# Fitting a minibinder to an archaeal exosome protein

How can a small protein grip a surface that mixes charged groups, oily side chains and exposed loop backbone? Each needs a different kind of partner, and burying a polar group costs its interactions with water. This is the problem posed by our target, an exosome protein from a Euryarchaeota archaeon.

Target sequence, possibly a single domain: MADDRFTVRVHVSAVDDVTVLHEALLAWLGEVNVERTSYASHAGPTMLTLSVELRRKADLRRAWSGLDEAALNTLLAEVGERLDDEGGLHFRVDLDRLVAGSVVLAAPGAPRSAKVRCKVAVYPGQTAEERLGAMIAFALQQTR

Starting minibinder, 74 residues: MSIIEKLRRMEIGESTSYPDDGSPDEVFFARDFKGLYHVFFDEKLYTFSDKEEFIRKAEEAVEEIDRRRRERRR

Here is the predicted structure of the unmutated complex.
């Protein structure tokens, strides 16, 4: 069964406030469930990860519409370069800018980011690139 | 600057990822407030007090990421 998915994952570092990151995710994505997962090393402290998984088309559109125009333009031009083997589109959002209320692509070398993956259902006669491109283009039209 | 050079300079509280270009495969690196080094790769967390052990693990992870990317091109 083909399902649409938009996922966001954030590793909570030593300099991060988990509540601030949680609130930043809600500000971007709306009233969504933010899952907190702990990972433990054998001999060390735990690491906390925040995750959101969106499956409803309206939620995906809201997530896409939150990206600034420059990010949308870049992703639209680079969809093919950012696809994984399963047809999921990957990109990174700058974490400092996200906390400040702006959803922008992480610059090369940026130390902290939120990792995003978006996969959409692909029907006969379509490609993942075409479907994702259409979704991004729709979000661009909404920013005008 | 290479990712390994960045990791050798990693200060307490810093974190970074490789690759940093949105690629599907990635490893996450961090140094916590106690000075411990962390490598998060393949859903597993590795923690080191020794910097050189951290660097060796980081090199292994980066090489594995690069290997996976080359294999996807074949």
């Amino acid at each position: 069964m083909a399902d649409d998915r938009f996922t966001v994952r954030v590793h909570v570092s030593a300099v991060d406030d988990v509540t601030v990151l949680h609130e930043a995710l809600l500000a971007w994505l709306g009233e969504v469930n933010v899952e907190r997962t702990s990972y433990a090393s054998h001999a060390g402290p735990t690491m906390l990860t925040l995750s959101v998984e969106l499956r409803r088309k309206a939620d995906l559109r809201r997530a896409w519409s939150g990206l600034d125009e420059a990010a949308l333009n870049t992703l639209l031009a680079e969809v093919g370069e950012r696809l994984d083997d399963e047809g999921g589109l990957h990109f990174r959002v700058d974490l400092d800018r996200l906390v400040a209320g702006s959803v922008v692509l992480a610059a090369p070398g940026a130390p902290r980011s939120a990792k995003v993956r978006c996969k959409v259902a692909v029907y006969p006669g379509q490609t993942a690139e075409e479907r994702l491109g259409a979704m991004i283009a729709f979000a661009l039209q909404q920013t005008r | 600057m290479s990712i390994i050079e960045k990791l050798r300079r990693m200060e307490i509280g810093e974190s970074t990822s490789y690759p940093d270009d949105g690629s599907p495969d990635e490893v996450f690196f961090a140094r916590d407030f106690k000075g411990l080094y962390h490598v998060f790769f393949d859903e597993k967390l590795y923690t080191f007090s020794d910097k050189e052990e951290f660097i060796r693990k980081a090199e292994e992870a980066v090489e594995e990421i690069d290997r996976r990317r080359r294999e996807r091109r074949r």

All structures here are computed, and every change in binding is a prediction rather than a measurement. Each mutant is compared with the template, the best design so far. Mutations are always in the binder, and target residues are identified as such.

## 1. F28T

Q: What happens with F28T, in the binder's second strand?

A: The modelled interface deteriorates sharply. In the template, the F28 ring rests against target H11 and M47. The mutant has no reliable docking arrangement, so its contacts are unknown. Threonine may simply be too short to cover this patch.

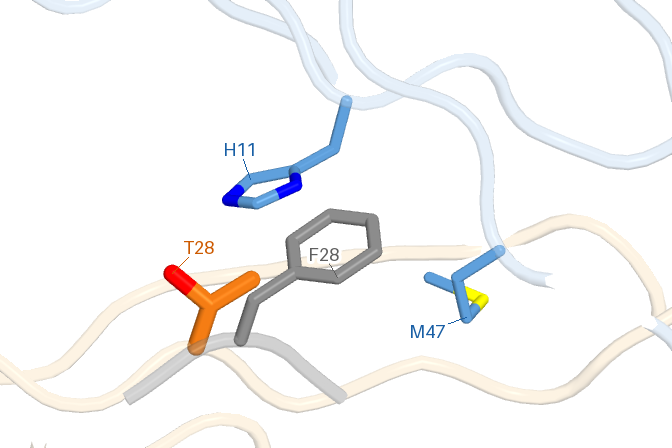
F28T beside target H11 and M47, with the old side chain gray, the new one orange and target residues blue. Only one of the repeated predictions is pictured each time, with dashes for its possible hydrogen bonds; a bond that most other predictions lack is treated as absent in the text.

## 2. P24E/F28D

Q: How does the binder fare with P24E, in a loop, together with F28D?

A: There is a large deterioration in the modelled interface. P24 originally lies against target D84 and H90, and F28 against target H11 and M47; the mutant cannot be placed with confidence. A short, charged aspartate seems a poor substitute for the ring, but either mutation could be responsible.

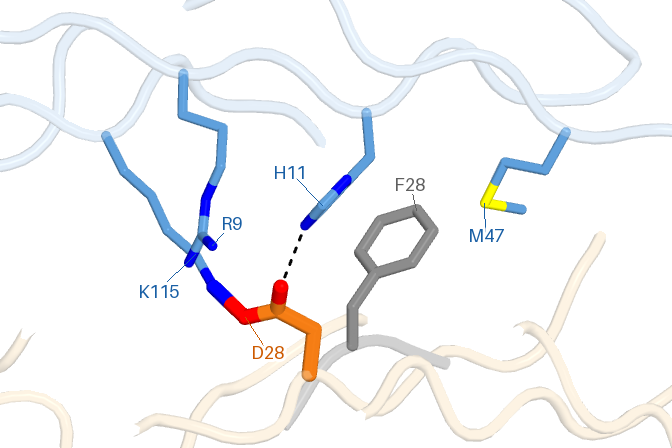
F28D with target R9, H11, M47 and K115.

## 3. E26F

Q: What does E26F, in the second strand, do?

A: It makes the modelled interface deteriorate badly. E26 lies along target K115 and forms a salt bridge with it. Phenylalanine cannot pair with that charge, which may explain why no dependable pose emerges.

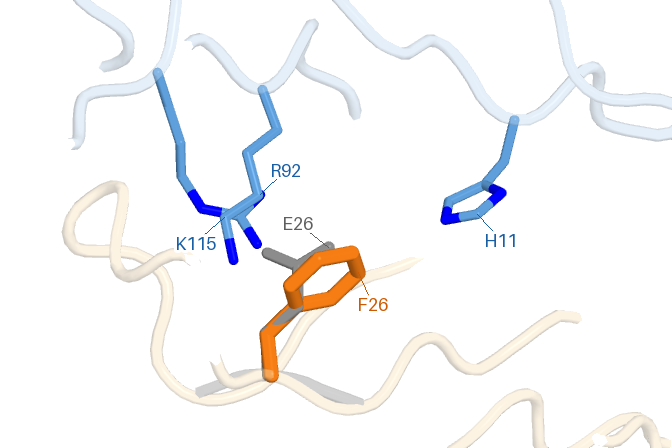
E26F, laid onto the template's pose, with target H11, R92 and K115.

## 4. E26G

Q: And E26G?

A: The modelled interface again deteriorates greatly, leaving the pose uncertain. Glycine gives up the salt bridge to target K115 and can also loosen a strand. Since both a large and a tiny replacement do poorly, the missing carboxylate is a plausible common cause.

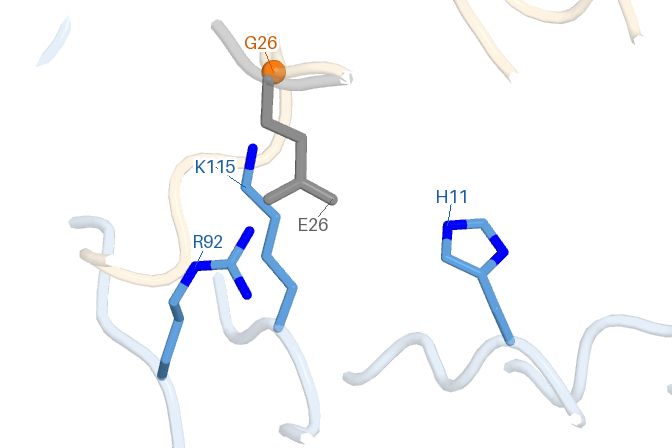
E26G, laid onto the template's pose, with target H11, R92 and K115.

## 5. D25Y/L45M

Q: What follows from pairing D25Y, in a loop, with L45M, in the fourth strand?

A: The modelled interface deteriorates severely. In the template, D25 only grazes target K115, while L45 nestles among target Y39, A40, S41 and M47. The mutant has no trustworthy pose. Losing a negative charge or changing a well-fitted leucine could each matter, and the two cannot be separated here.

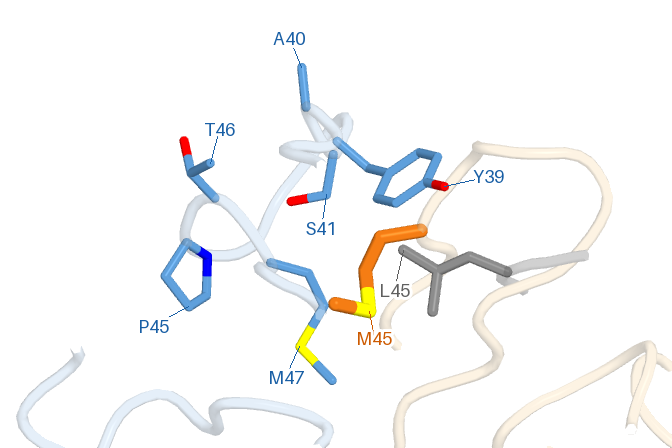
L45M with target Y39, A40, S41, P45, T46 and M47.

## 6. G22L

Q: What is the effect of G22L, in the loop after the first strand?

A: The modelled interface improves, and G22L enters the template. Glycine merely brushes target H90, F91 and R92, whereas leucine leans on R82 in a target helix. Arginine has a hydrocarbon stem beneath its charged tip, which probably gives leucine a suitable surface.

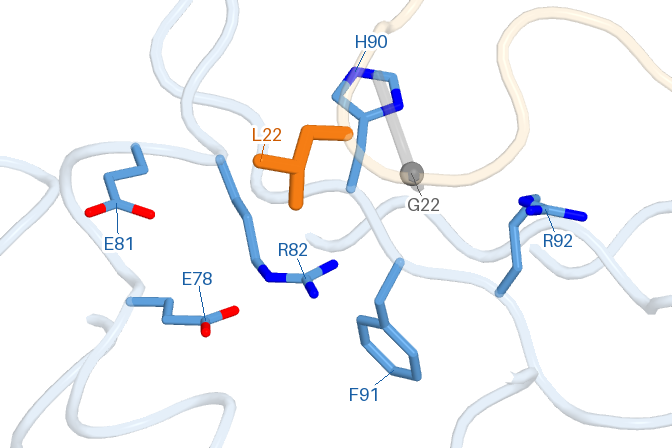
G22L with target E78, E81, R82, H90, F91 and R92.

## 7. P19W

Q: How does P19W, in the first strand, turn out?

A: It improves the modelled interface and is carried forward. Proline hardly reaches target R92. Tryptophan lies against R92 and the target loop residues A106, A107 and A110, and hydrogen-bonds to the A110 backbone. Its broad ring and hydrogen-bond donor seem well suited to this loop.

Binder S15 also gains a hydrogen bond to target R112, and binder S17 bonds to the backbone of target P111. Some contacts go, including the backbone bond from binder S23 to target K115.

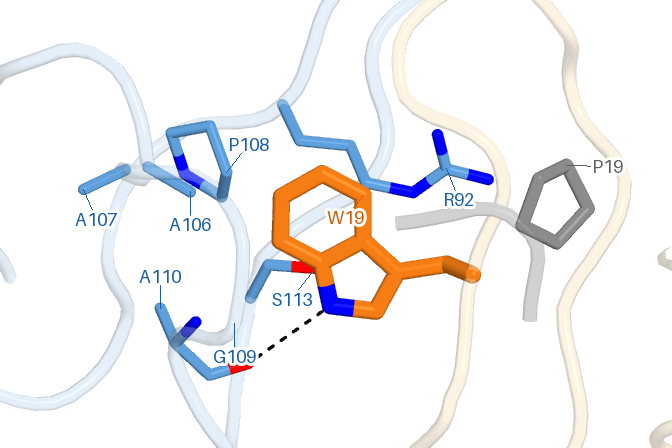
P19W with target R92, A106, A107, P108, G109, A110 and S113.

## 8. A30F

Q: What comes of A30F, in the second strand?

A: The modelled interface improves, so the template takes on A30F. Alanine scarcely meets target S13, while phenylalanine spreads across target S13, A14, T46 and M47. Filling this space probably outweighs the packing lost between binder W19 and target A110.

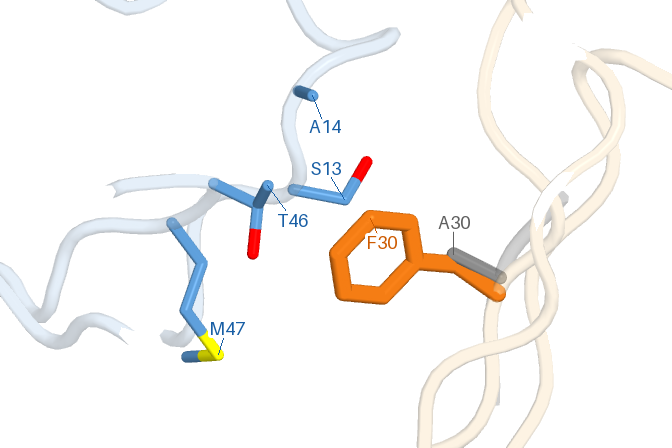
A30F with target S13, A14, T46 and M47.

## 9. S15Q

Q: What happens with S15Q, in the first strand?

A: The modelled interface holds about level, and S15 stays. Serine hydrogen-bonds to target R112. Glutamine instead bonds to target S13 and D16 and rests against target V15 and R112. The exchange appears even: additional contacts need not mean stronger predicted binding.

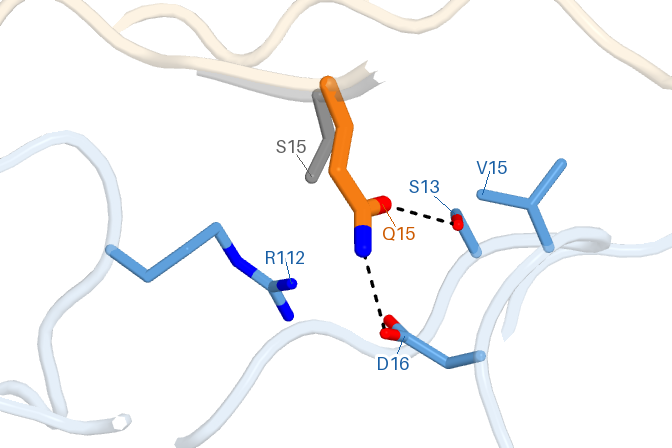
S15Q with target S13, V15, D16 and R112.

## 10. S15F

Q: And S15F?

A: Here the modelled interface deteriorates. The ring contacts target S13 and R112 but cannot replace serine's hydrogen bond. Binder F28 loses touch with those same residues, and binder S17 trades its backbone-to-backbone bond with target P111 for a bond to target A110. Position 15 seems to prefer a polar group that leaves its neighbors room.

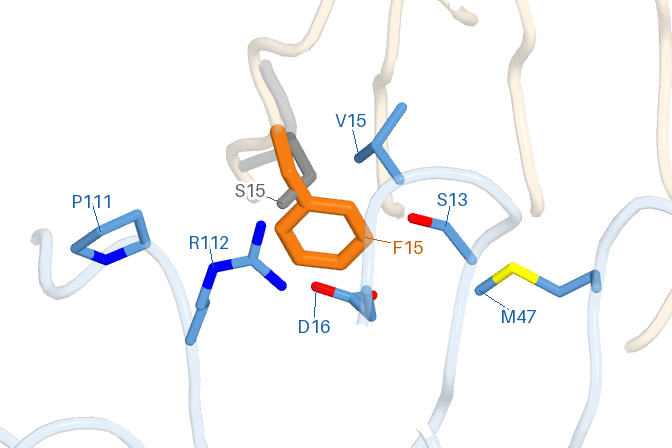
S15F with target S13, V15, D16, M47, P111 and R112.

## 11. M10L/P24D

Q: How do the loop mutations M10L/P24D fare together?

A: The modelled interface improves, and both join the template. Position 10 makes no lasting target contact before or after. In the outgoing template, P24 touches target H90 and makes backbone hydrogen bonds to target R92 and K115. D24 instead forms a salt bridge with K115 and a backbone bond to target R9.

Binder E26 gains a salt bridge to R9 and loses its bond to target H11, while binder E43 loses its links to target R9 and Y39. Better charge pairing is plausible, though this mutant alone cannot apportion the credit.

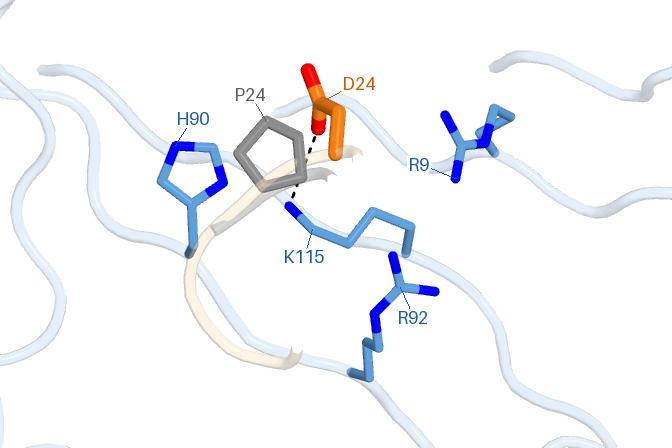
P24D with target R9, H90, R92 and K115.

## 12. F28K

Q: What does F28K do in this template?

A: It leaves the modelled interface essentially unchanged and is not adopted. F28 now covers target H11, S13, M47 and R112. Lysine still lies along H11, bonds to its backbone and forms a salt bridge with target D16. Its long stem and new polar links may compensate for the ring. Threonine lacks that reach, though it was tried in an earlier template.

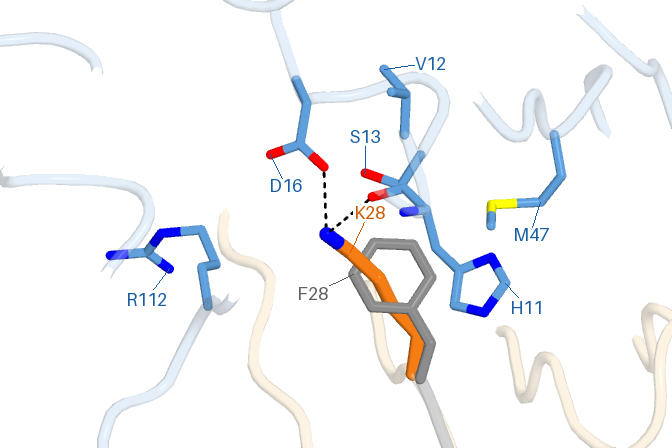
F28K with target H11, V12, S13, D16, M47 and R112.

## 13. D24P

Q: What if D24P restores the proline while L10 remains?

A: The modelled interface deteriorates. Proline regains contact with target H90 and backbone bonds to target R92 and K115. However, the salt bridges from position 24 to K115 and from binder E26 to target R9 disappear. With L10 held constant, this points to aspartate as a real contributor to the predicted gain in mutant 11.

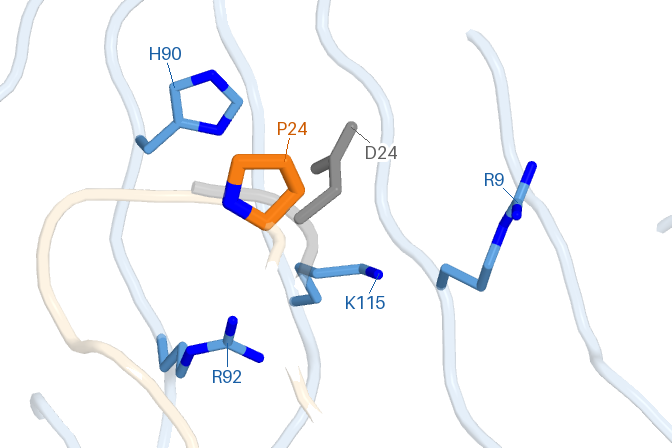
D24P with target R9, H90, R92 and K115.

## 14. D24S

Q: And D24S?

A: This too makes the modelled interface deteriorate. Serine touches target K115 and bonds to it through the backbone, but offers no charge. Binder E26 again loses its salt bridge to target R9. Together with the proline result, this suggests that aspartate's charge matters more than simply being small and polar.

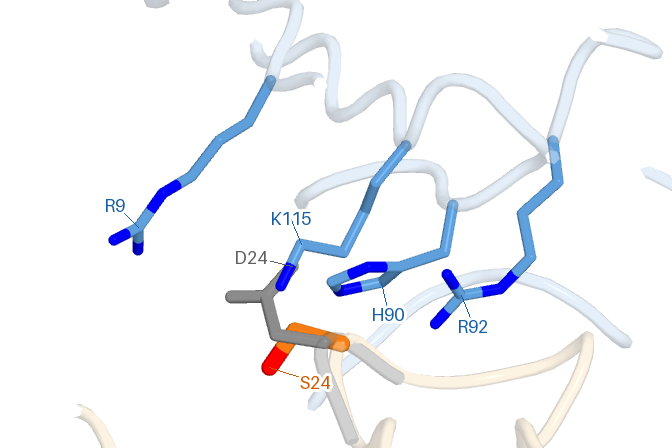
D24S with target R9, H90, R92 and K115.

## 15. F28M

Q: How does F28M compare with the template?

A: The modelled interface is much the same, so F28 remains. Methionine keeps the contacts with target H11 and S13 but not those with target M47 and R112. As with lysine, a long side chain reaching H11 appears sufficient in this template, even without a ring.

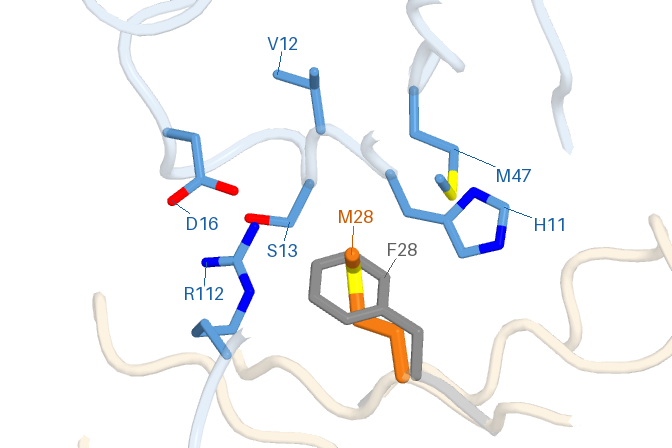
F28M with target H11, V12, S13, D16, M47 and R112.

## 16. K6V/D32N

Q: What results from K6V, in the first helix, with D32N, in the second strand?

A: The modelled interface shows little change, and neither mutation is kept. K6 only skims target G109, and valine makes no persistent contact. D32 is marginally close to target V15 and P45, while asparagine settles against P45. Both positions seem peripheral, although opposing effects could cancel.

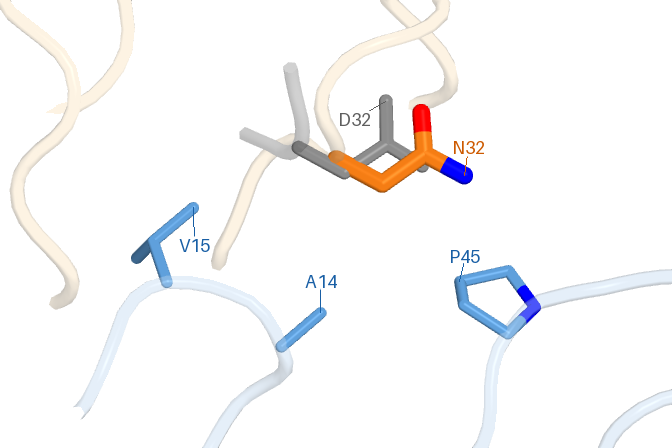
D32N with target A14, V15 and P45.

## 17. L22A

Q: What is the effect of L22A?

A: The modelled interface deteriorates. Alanine still touches target R82, but offers less surface than leucine. Binder W19 also loses contact with target A106 and A107, while binder S23 gains backbone bonds to target H90 and K115. Since leucine outperforms both glycine and alanine, its bulk may help seat this whole segment.

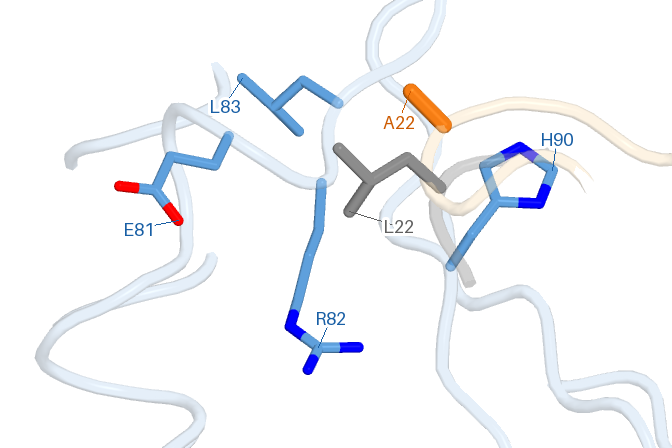
L22A with target E81, R82, L83 and H90.

## 18. D21N

Q: What happens with D21N, in the same loop?

A: A deterioration of the modelled interface follows. D21 forms a salt bridge with target R82, whereas asparagine only brushes target H90. Binder W19 slips from target A106 and A110, and binder D25 loses a backbone bond to target R92. The two side chains are similar in shape, so the lost charge is the likely cause.

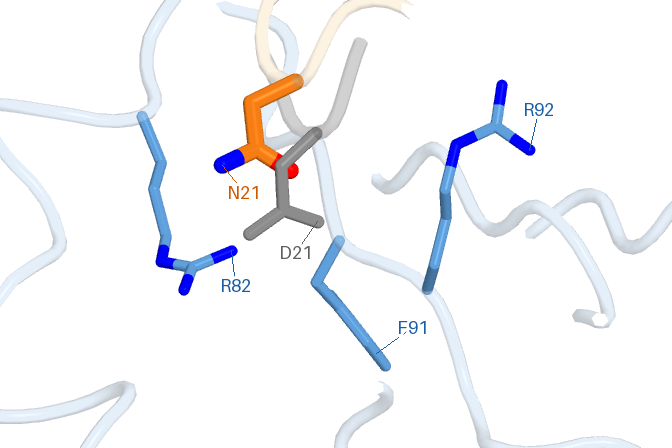
D21N with target R82, F91 and R92.

## What this target wants

The best design is mutant 11, carrying M10L/P19W/G22L/P24D/A30F. Its modelled interface is greatly improved over the start, and its pose is confidently predicted.

Final sequence: MSIIEKLRRLEIGESTSYWDDLSDDEVFFFRDFKGLYHVFFDEKLYTFSDKEEFIRKAEEAVEEIDRRRRERRR

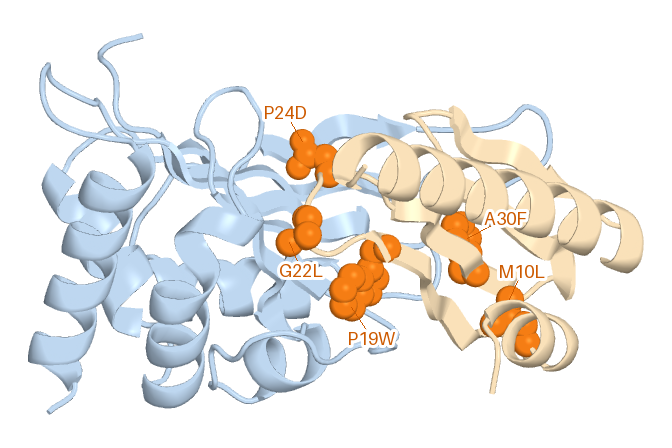
The final complex, with the target pale blue, the binder pale orange and side chains that differ from the start shown as orange spheres.

The predictions favor acidic binder residues facing the target's basic ones: D21 for target R82, D24 for target K115, and E26 for target R9 and R92. They also favor bulk in particular places: W19 against the target loop around A106 to A110, L22 against target R82, and F30 over target S13, A14 and M47.

Binder position 28 appears to need reach toward target H11, with phenylalanine, methionine and lysine performing alike. Position 15 suits a polar residue such as serine or glutamine. Binder F40 and L45 complete the packing around target M47, and S17 bonds to the backbone of target P111, though none of these three is tested alone.

The predictions argue against removing the charge at binder positions 21, 24 or 26, shrinking 22, putting a short polar residue at 28, or placing phenylalanine at 15.